# Reshaping a minibinder for a BlaI/MecI/CopY family regulator

The target is a BlaI/MecI/CopY family transcriptional regulator from Holdemanella, possibly just one domain of the protein.

Target sequence: MLKLYWVIIMIQLTKKERSVMDILWDSPIEMSASEIRETSNEELSIYTIQQALRHLLEIRFIEVYDIAFNNKSSTRKYKPLVSQAEYVDSFINNDTRLQLASNFVNNTDDLEELGKLQKLIEKKLRALK

Starting binder, 63 residues: SKEEIEDKKKFLNAVFLAAKYFLSPEKDEAILREAVRIYMKIKSKELKKEFRKIFNILKEASQ

The two are predicted to dock like this:
Amino acid sequence: MLKLYWVIIMIQLTKKERSVMDILWDSPIEMSASEIRETSNEELSIYTIQQALRHLLEIRFIEVYDIAFNNKSSTRKYKPLVSQAEYVDSFINNDTRLQLASNFVNNTDDLEELGKLQKLIEKKLRALK
Amino acid sequence: SKEEIEDKKKFLNAVFLAAKYFLSPEKDEAILREAVRIYMKIKSKELKKEFRKIFNILKEASQ
Repeated sequence: MLKLYWVIIMIQLTKKERSVMDILWDSPIEMSASEIRETSNEELSIYTIQQALRHLLEIRFIEVYDIAFNNKSSTRKYKPLVSQAEYVDSFINNDTRLQLASNFVNNTDDLEELGKLQKLIEKKLRALK
Repeated sequence: SKEEIEDKKKFLNAVFLAAKYFLSPEKDEAILREAVRIYMKIKSKELKKEFRKIFNILKEASQ
């Protein structure tokens, strides 16, 4: 019973849709369908990418980045609305979340990232008091 | 290795183009898009992470 409800509330992406989202999540800027195709090394056809984008818009995983008309901005561009962290988080339980956080801390040598994580934890603890 | 050298070349080129875009008064979008195109081809996760840090610094500095 509980497992059925869990599956119902999760959104499953097709392999092709996931490929498009992976590209969009990796990009620091919005991307057109042709830019997505180039990034996939043309492994996905423009038709397949357009189909994936249409469904991703319908389920609100992405939005059109709307720029005022001019010659440079005539091509439609897309950006994610659902972050990769939010998507992954929808599939995992709390014990797994804690294990992933522990693995990140144990495996990172970046003091700046550890400092950011420490500040987030301290801020949350203060808010809970 | 030859792959590591090619990744480092891509990284430096992408950083150069991003800096050119953000620090120039003439914000040429084609330069920004070329920087990102090169970045997306980098294989090294460490170099991609470093580019994203530099990109964010440049973006904030360019206000």

The site centers on the target's loop from S27 to M31 and the helical residues around it, including D26, E35 and E38. Acidic D110 and E113 lie to one side, and the binder approaches with helices 2 and 3.

All structures here are computed, so read every effect on binding as a prediction rather than a measurement. Each mutant is built on the working design, the best one so far, and compared with it.

## Helices 2 and 3 across the site

The first mutant combines D28F and M40A. The binder's D28 is a loop residue with no steady target contact, while M40, on helix 2, nestles against the target's I23, D26, S27 and T39. The predicted verdict is a large loss. No reliable binding arrangement emerges. Alanine probably leaves a gap where methionine sat, although the new phenylalanine could share the blame.

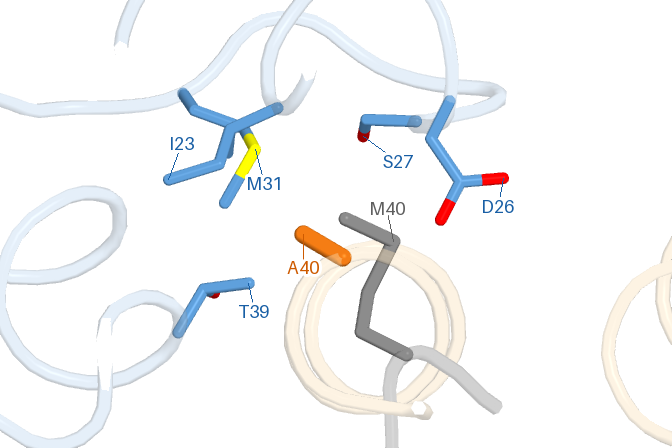
M40A near the target's I23, D26, S27, M31 and T39, with the old side chain gray, the new one orange and target residues blue. Only one of the repeated predictions is pictured each time, with dashes for its possible hydrogen bonds; some don't hold up in repeat predictions, and the text doesn't count them.

Next come E29W on helix 2 and F55L on helix 3. The binder's E29 sits near a like charge, the target's E30, and F55 rests against the target's P28. Introducing the pair is expected to lower binding sharply, and the complex becomes too uncertain to read. Any relief from charge repulsion may be outweighed by tryptophan's bulk or by losing an aromatic ring beside proline.

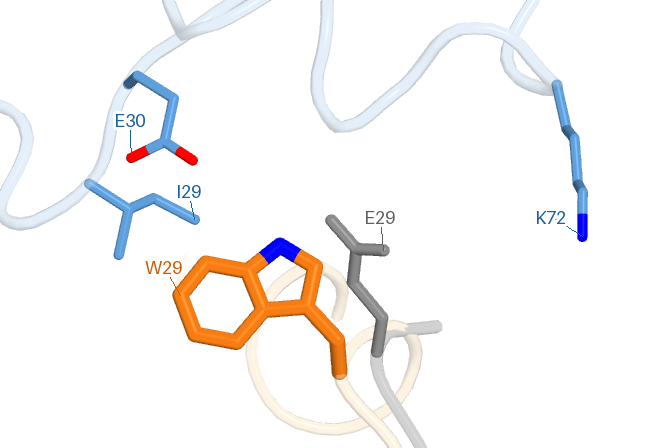
E29W with the target's I29, E30 and K72.

E46K reverses a charge on helix 3, at a position without a lasting target contact. After this change, the binder is predicted to hold on about as tightly as the working design, which stays as it is. The lysine finds no partner either, which probably explains why the charge matters so little.

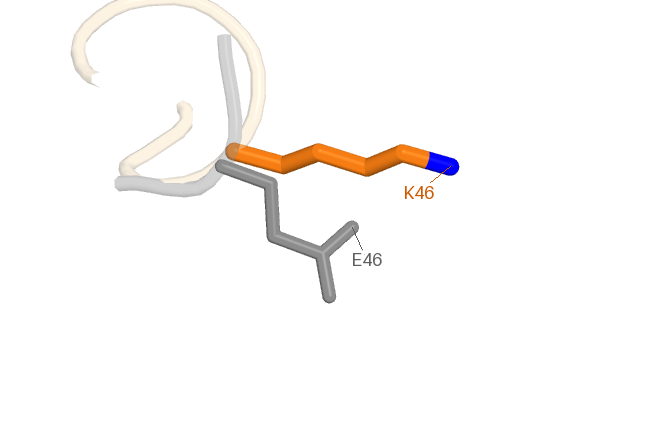
E46K, with no target residue close enough to show.

M40Q changes only the methionine that lies against the target's I23, D26, S27 and T39. It leaves the predicted hold far looser, with no convincing placement on the target. Glutamine is about as long as methionine, but its amide needs hydrogen-bond partners when buried. Length alone is not enough, and this spot seems to favor a nonpolar side chain.

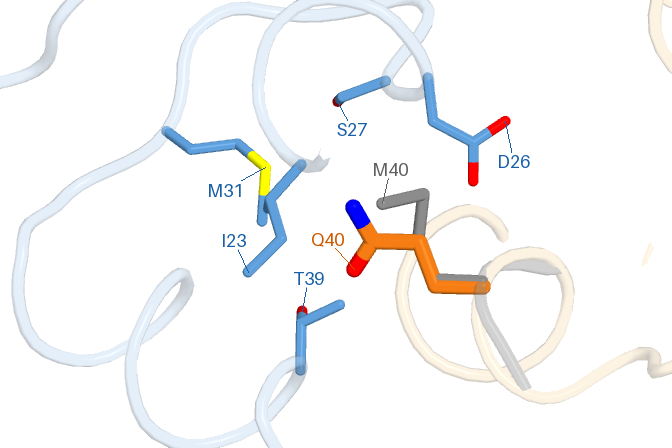
M40Q among the target's I23, D26, S27, M31 and T39.

D28G, R37A and K49A arrive together. The binder's D28 has no regular partner, but R37 on helix 2 packs and forms a salt bridge with the target's E38, and K49 on helix 3 bridges to D110 and E113. This mutant is one to drop, with much worse predicted binding. Its position on the target is unresolved. Removing two positive charges that face acidic residues is a plausible cause, though glycine may also loosen the binder's loop.

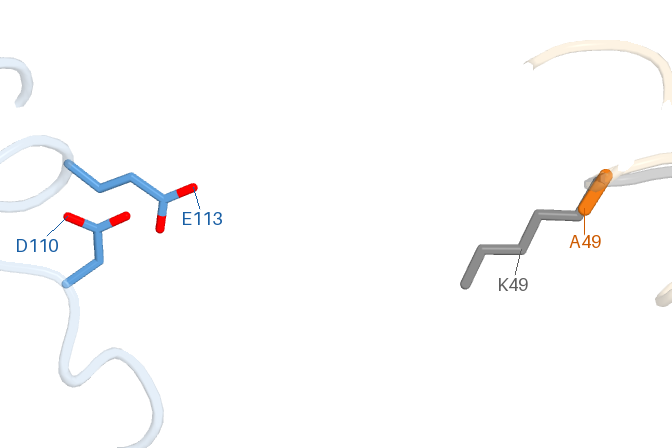
K49A with the target's D110 and E113.

R33Q and K49Q replace two positive side chains with neutral ones. On helix 2, R33 packs against the target's I29, E35 and K77, despite sharing K77's charge. It also forms salt bridges with E30 and E35 and a hydrogen bond to the E30 backbone, while K49 pairs with D110 and E113. The computed verdict is a heavy loss, with no dependable complex. Glutamine can make hydrogen bonds but not salt bridges, so the missing charges may be responsible, in shares we cannot separate.

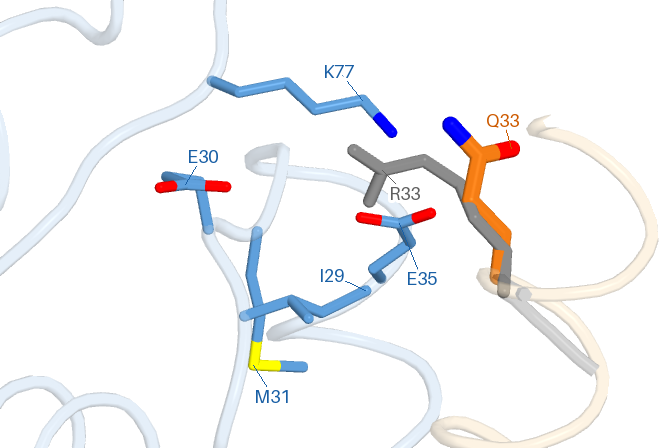
R33Q beside the target's I29, E30, M31, E35 and K77.

## Where helix 2 meets the target's loop

V36W enlarges a helix 2 valine that sits against the target's P28 and I29. Introducing it is predicted to lower binding. The binder settles in a different orientation, where W36 has no steady contact. The indole ring is probably too large for the space between helix and loop.

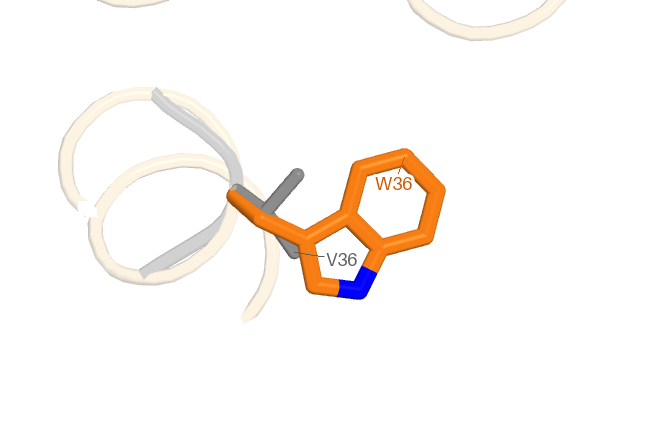
V36W, with no target residue near enough to draw.

The following mutant joins V36W with E29R and R33L. It alters the valine on the target's P28 and I29, the glutamate near E30, and the arginine bridging E30 and E35. After these changes, the modeled binder holds on more loosely than the working design. It again sits differently, and none of the three new residues engages the target consistently. Since V36W is harmful alone, we learn little about the other two changes.

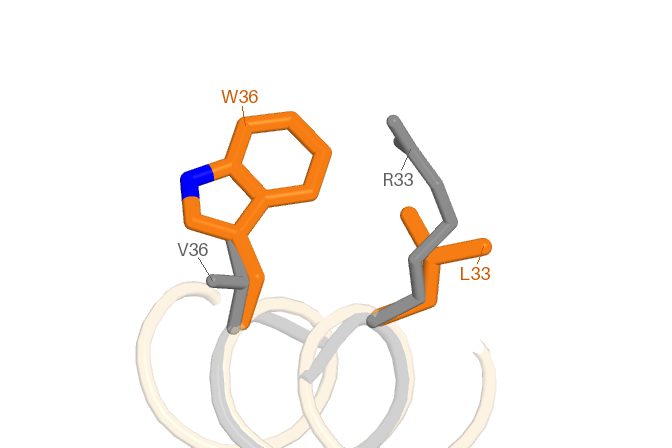
R33L and V36W, with no target residue in range.

V36A trims the same valine, which touches the target's P28 and I29. This leaves the predicted hold looser. Alanine still reaches both residues, so the partners are unchanged, but with two fewer carbons it probably fills the space less completely.

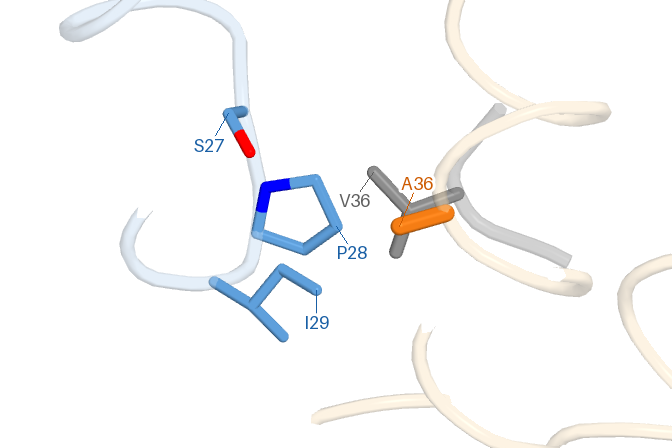
V36A facing the target's S27, P28 and I29.

V36I adds just one carbon to the side chain lying on the target's P28 and I29. This mutant is set aside, as it is expected to bind far worse. No trustworthy arrangement is found. With alanine, isoleucine and tryptophan all falling short, the position appears closely fitted to valine, although size does not explain why isoleucine fares worse than tryptophan.

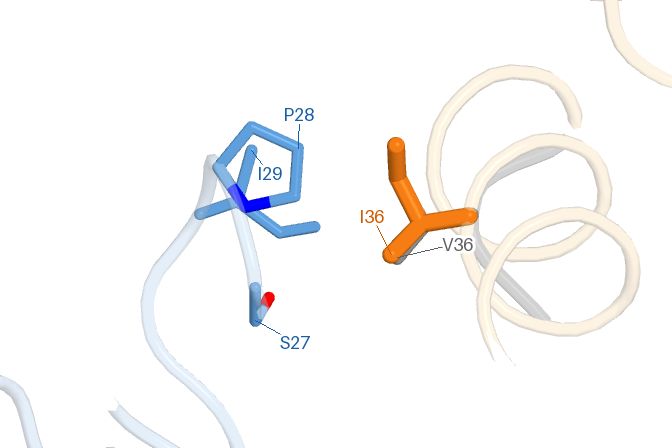
V36I facing the target's S27, P28 and I29.

## Around the target's acidic residues

Now take E26K, K49R and N56D. The binder's E26, in a loop, and N56, on helix 3, have no steady target contacts, whereas K49 forms salt bridges with the target's D110 and E113. The predicted verdict is a gain, and all three changes enter the working design.

None of the new residues, even R49, makes a steady contact in this model, so contacts do not explain the improvement. Arginine preserves a positive charge near an acidic patch, but no single change can take the credit. Evidently the two original bridges at position 49 are not indispensable.

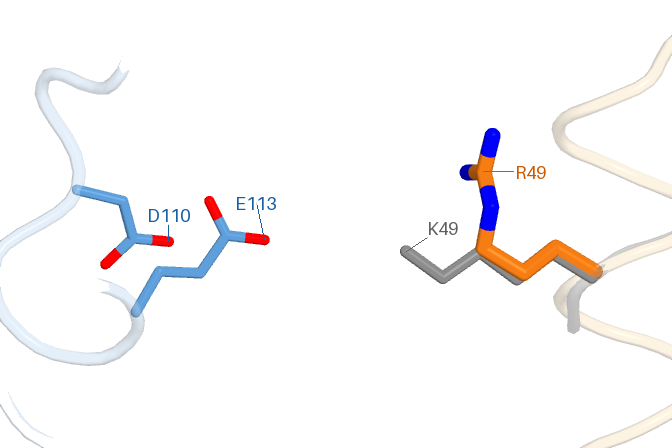
K49R near the target's D110 and E113.

R37W and Y39T both alter helix 2. The binder's R37 pairs with the target's E38, while Y39 packs against D26 and P28 and hydrogen-bonds to both the side chain and backbone of D26. Introducing these changes is predicted to weaken binding greatly, and the model cannot place the binder with confidence. Tryptophan offers E38 no charge, and threonine is probably too short to reach tyrosine's partners. Either could account for the decline.

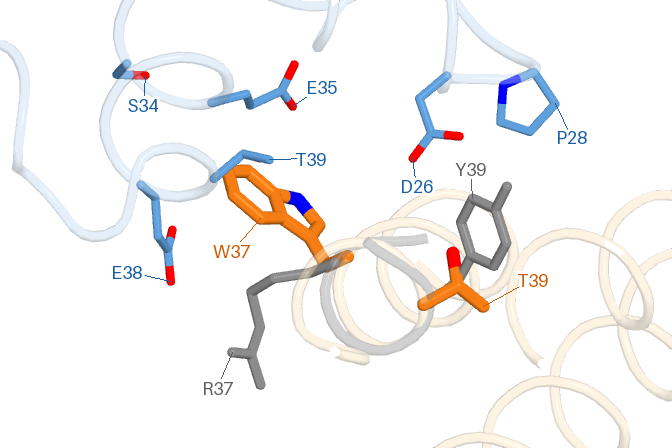
Y39T and R37W with the target's D26, P28, S34, E35, E38 and T39.

F55S replaces the helix 3 ring that rests on the target's P28. After this change, the binder is expected to hold on more loosely than the working design. It shifts to another orientation, and S55 has no lasting contact. Aromatic faces pack well against proline rings, and a small polar serine probably cannot supply that surface.

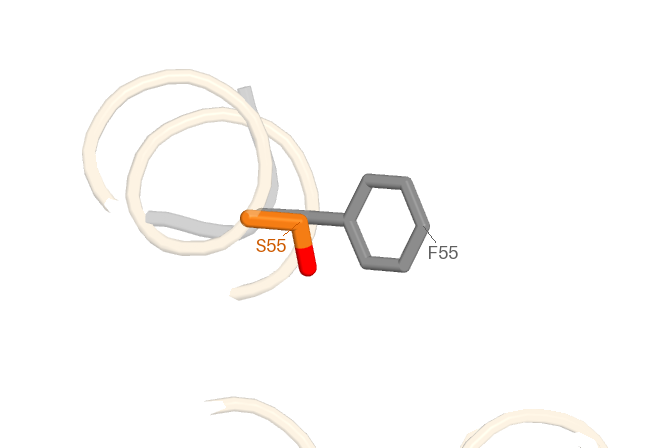
F55S, with no target residue close enough to show.

M40L, K41R and R52F are tested together. In the working design, M40 touches the target's I23, D26, S27, M31 and T39, and its neighbor K41 only grazes E38. On helix 3, R52 lies against P28 and hydrogen-bonds to the D26 backbone. The trio leaves the modeled hold much looser, without a credible binding arrangement. Branched leucine may fit poorly where flexible methionine sits, and phenylalanine cannot donate arginine's hydrogen bond, but neither effect is isolated.

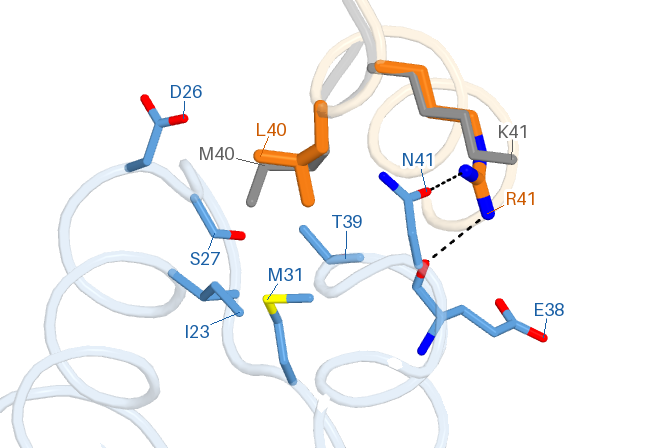
M40L and K41R with the target's I23, D26, S27, M31, E38, T39 and N41.

K48Y replaces a helix 3 lysine that forms a salt bridge with the target's D26. This mutant is discarded, with far worse predicted binding. The binder docks differently, and Y48 gains no steady partner. The charge pair at D26 probably helps anchor the original orientation, a job that a bulky, neutral tyrosine cannot take over.

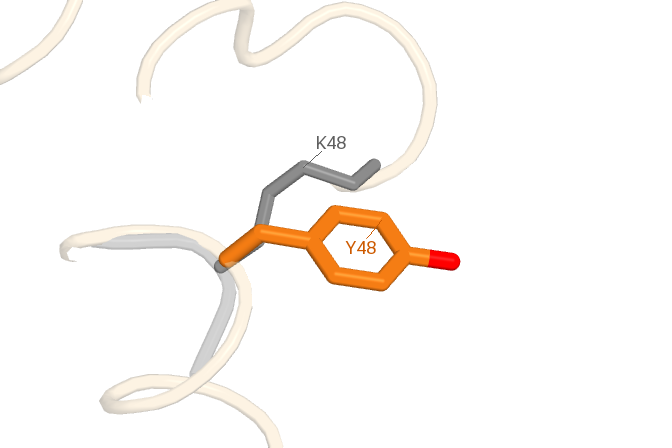
K48Y, with no target residue near enough to draw.

## Helix 1

N13K and A19N change two helix 1 residues, neither in regular contact with the target. The computed verdict is a gain, and both are carried forward. The new side chains make no steady contacts either, leaving the result without a direct explanation. An indirect effect on the binder's fold or charge is possible, from either change or both.

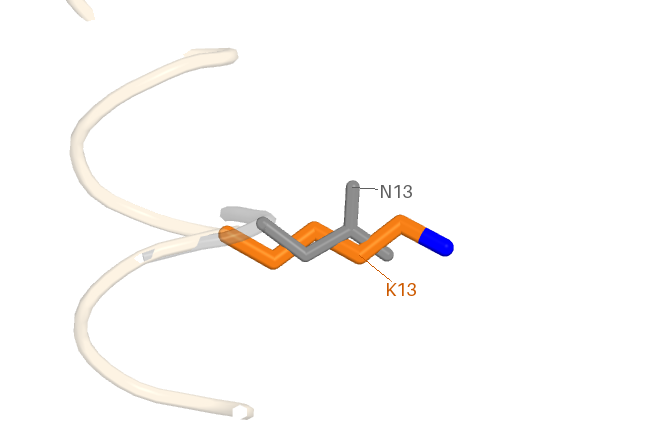
N13K, with no target residue in range.

L12D puts an acidic side chain in place of a helix 1 leucine that has no lasting target contact. Introducing it is predicted to raise binding, and it joins the working design. D12 also lacks a target partner, so the reason is unclear. If the leucine is exposed, a charged replacement may simply suit the solvent better.

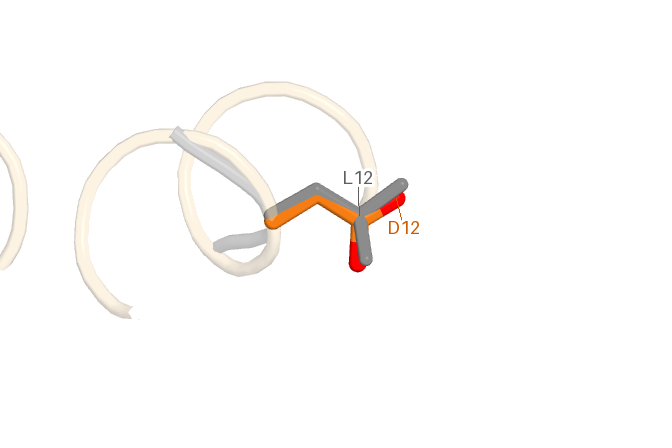
L12D, with no target residue close enough to show.

## The interface as a whole

The best design carries L12D, N13K, A19N, E26K, K49R and N56D, and is predicted to bind far better than the starting binder.

Final sequence: SKEEIEDKKKFDKAVFLANKYFLSPKKDEAILREAVRIYMKIKSKELKREFRKIFDILKEASQ

Its interface is modeled with confidence and retains the original central contacts. In this model, the binder's K41 forms a salt bridge with the target's E38, and R49 forms one with E113.

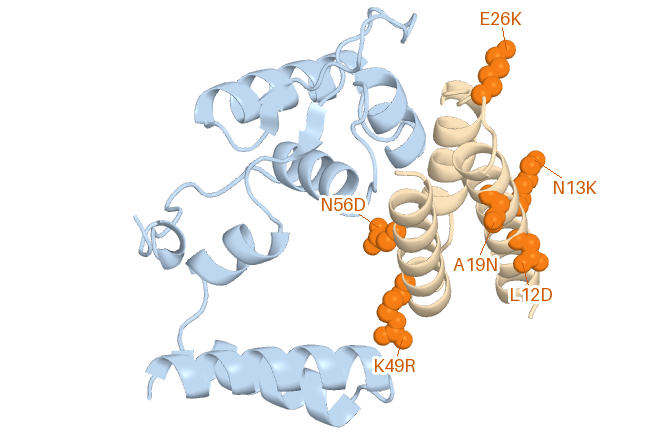
The final complex, with the target pale blue, the binder pale orange and the side chains that differ from the start as orange spheres.

The predictions favor a closely fitted nonpolar patch on and around the target's loop. The binder needs valine at 36 against P28 and I29, methionine at 40 reaching toward I23 and M31, and an aromatic ring at 55 on P28. L32 also packs against I29, but is untested.

Around that patch, the models favor positive side chains facing the target's acids. Single-change evidence supports the binder's K48 opposite D26. R33 at E30 and E35, R37 at E38, and the hydrogen bonds from Y39 and R52 to D26 also look worth keeping, though these residues are changed only in combinations. R49 and K53 supply charges near E113 and D110.

The predictions argue against resizing position 36, putting polar side chains at 40 or 55, and stripping positive charges from the rim. They favor leaving the central contacts intact and exploring polar or charged residues outside them, where most of the retained changes lie.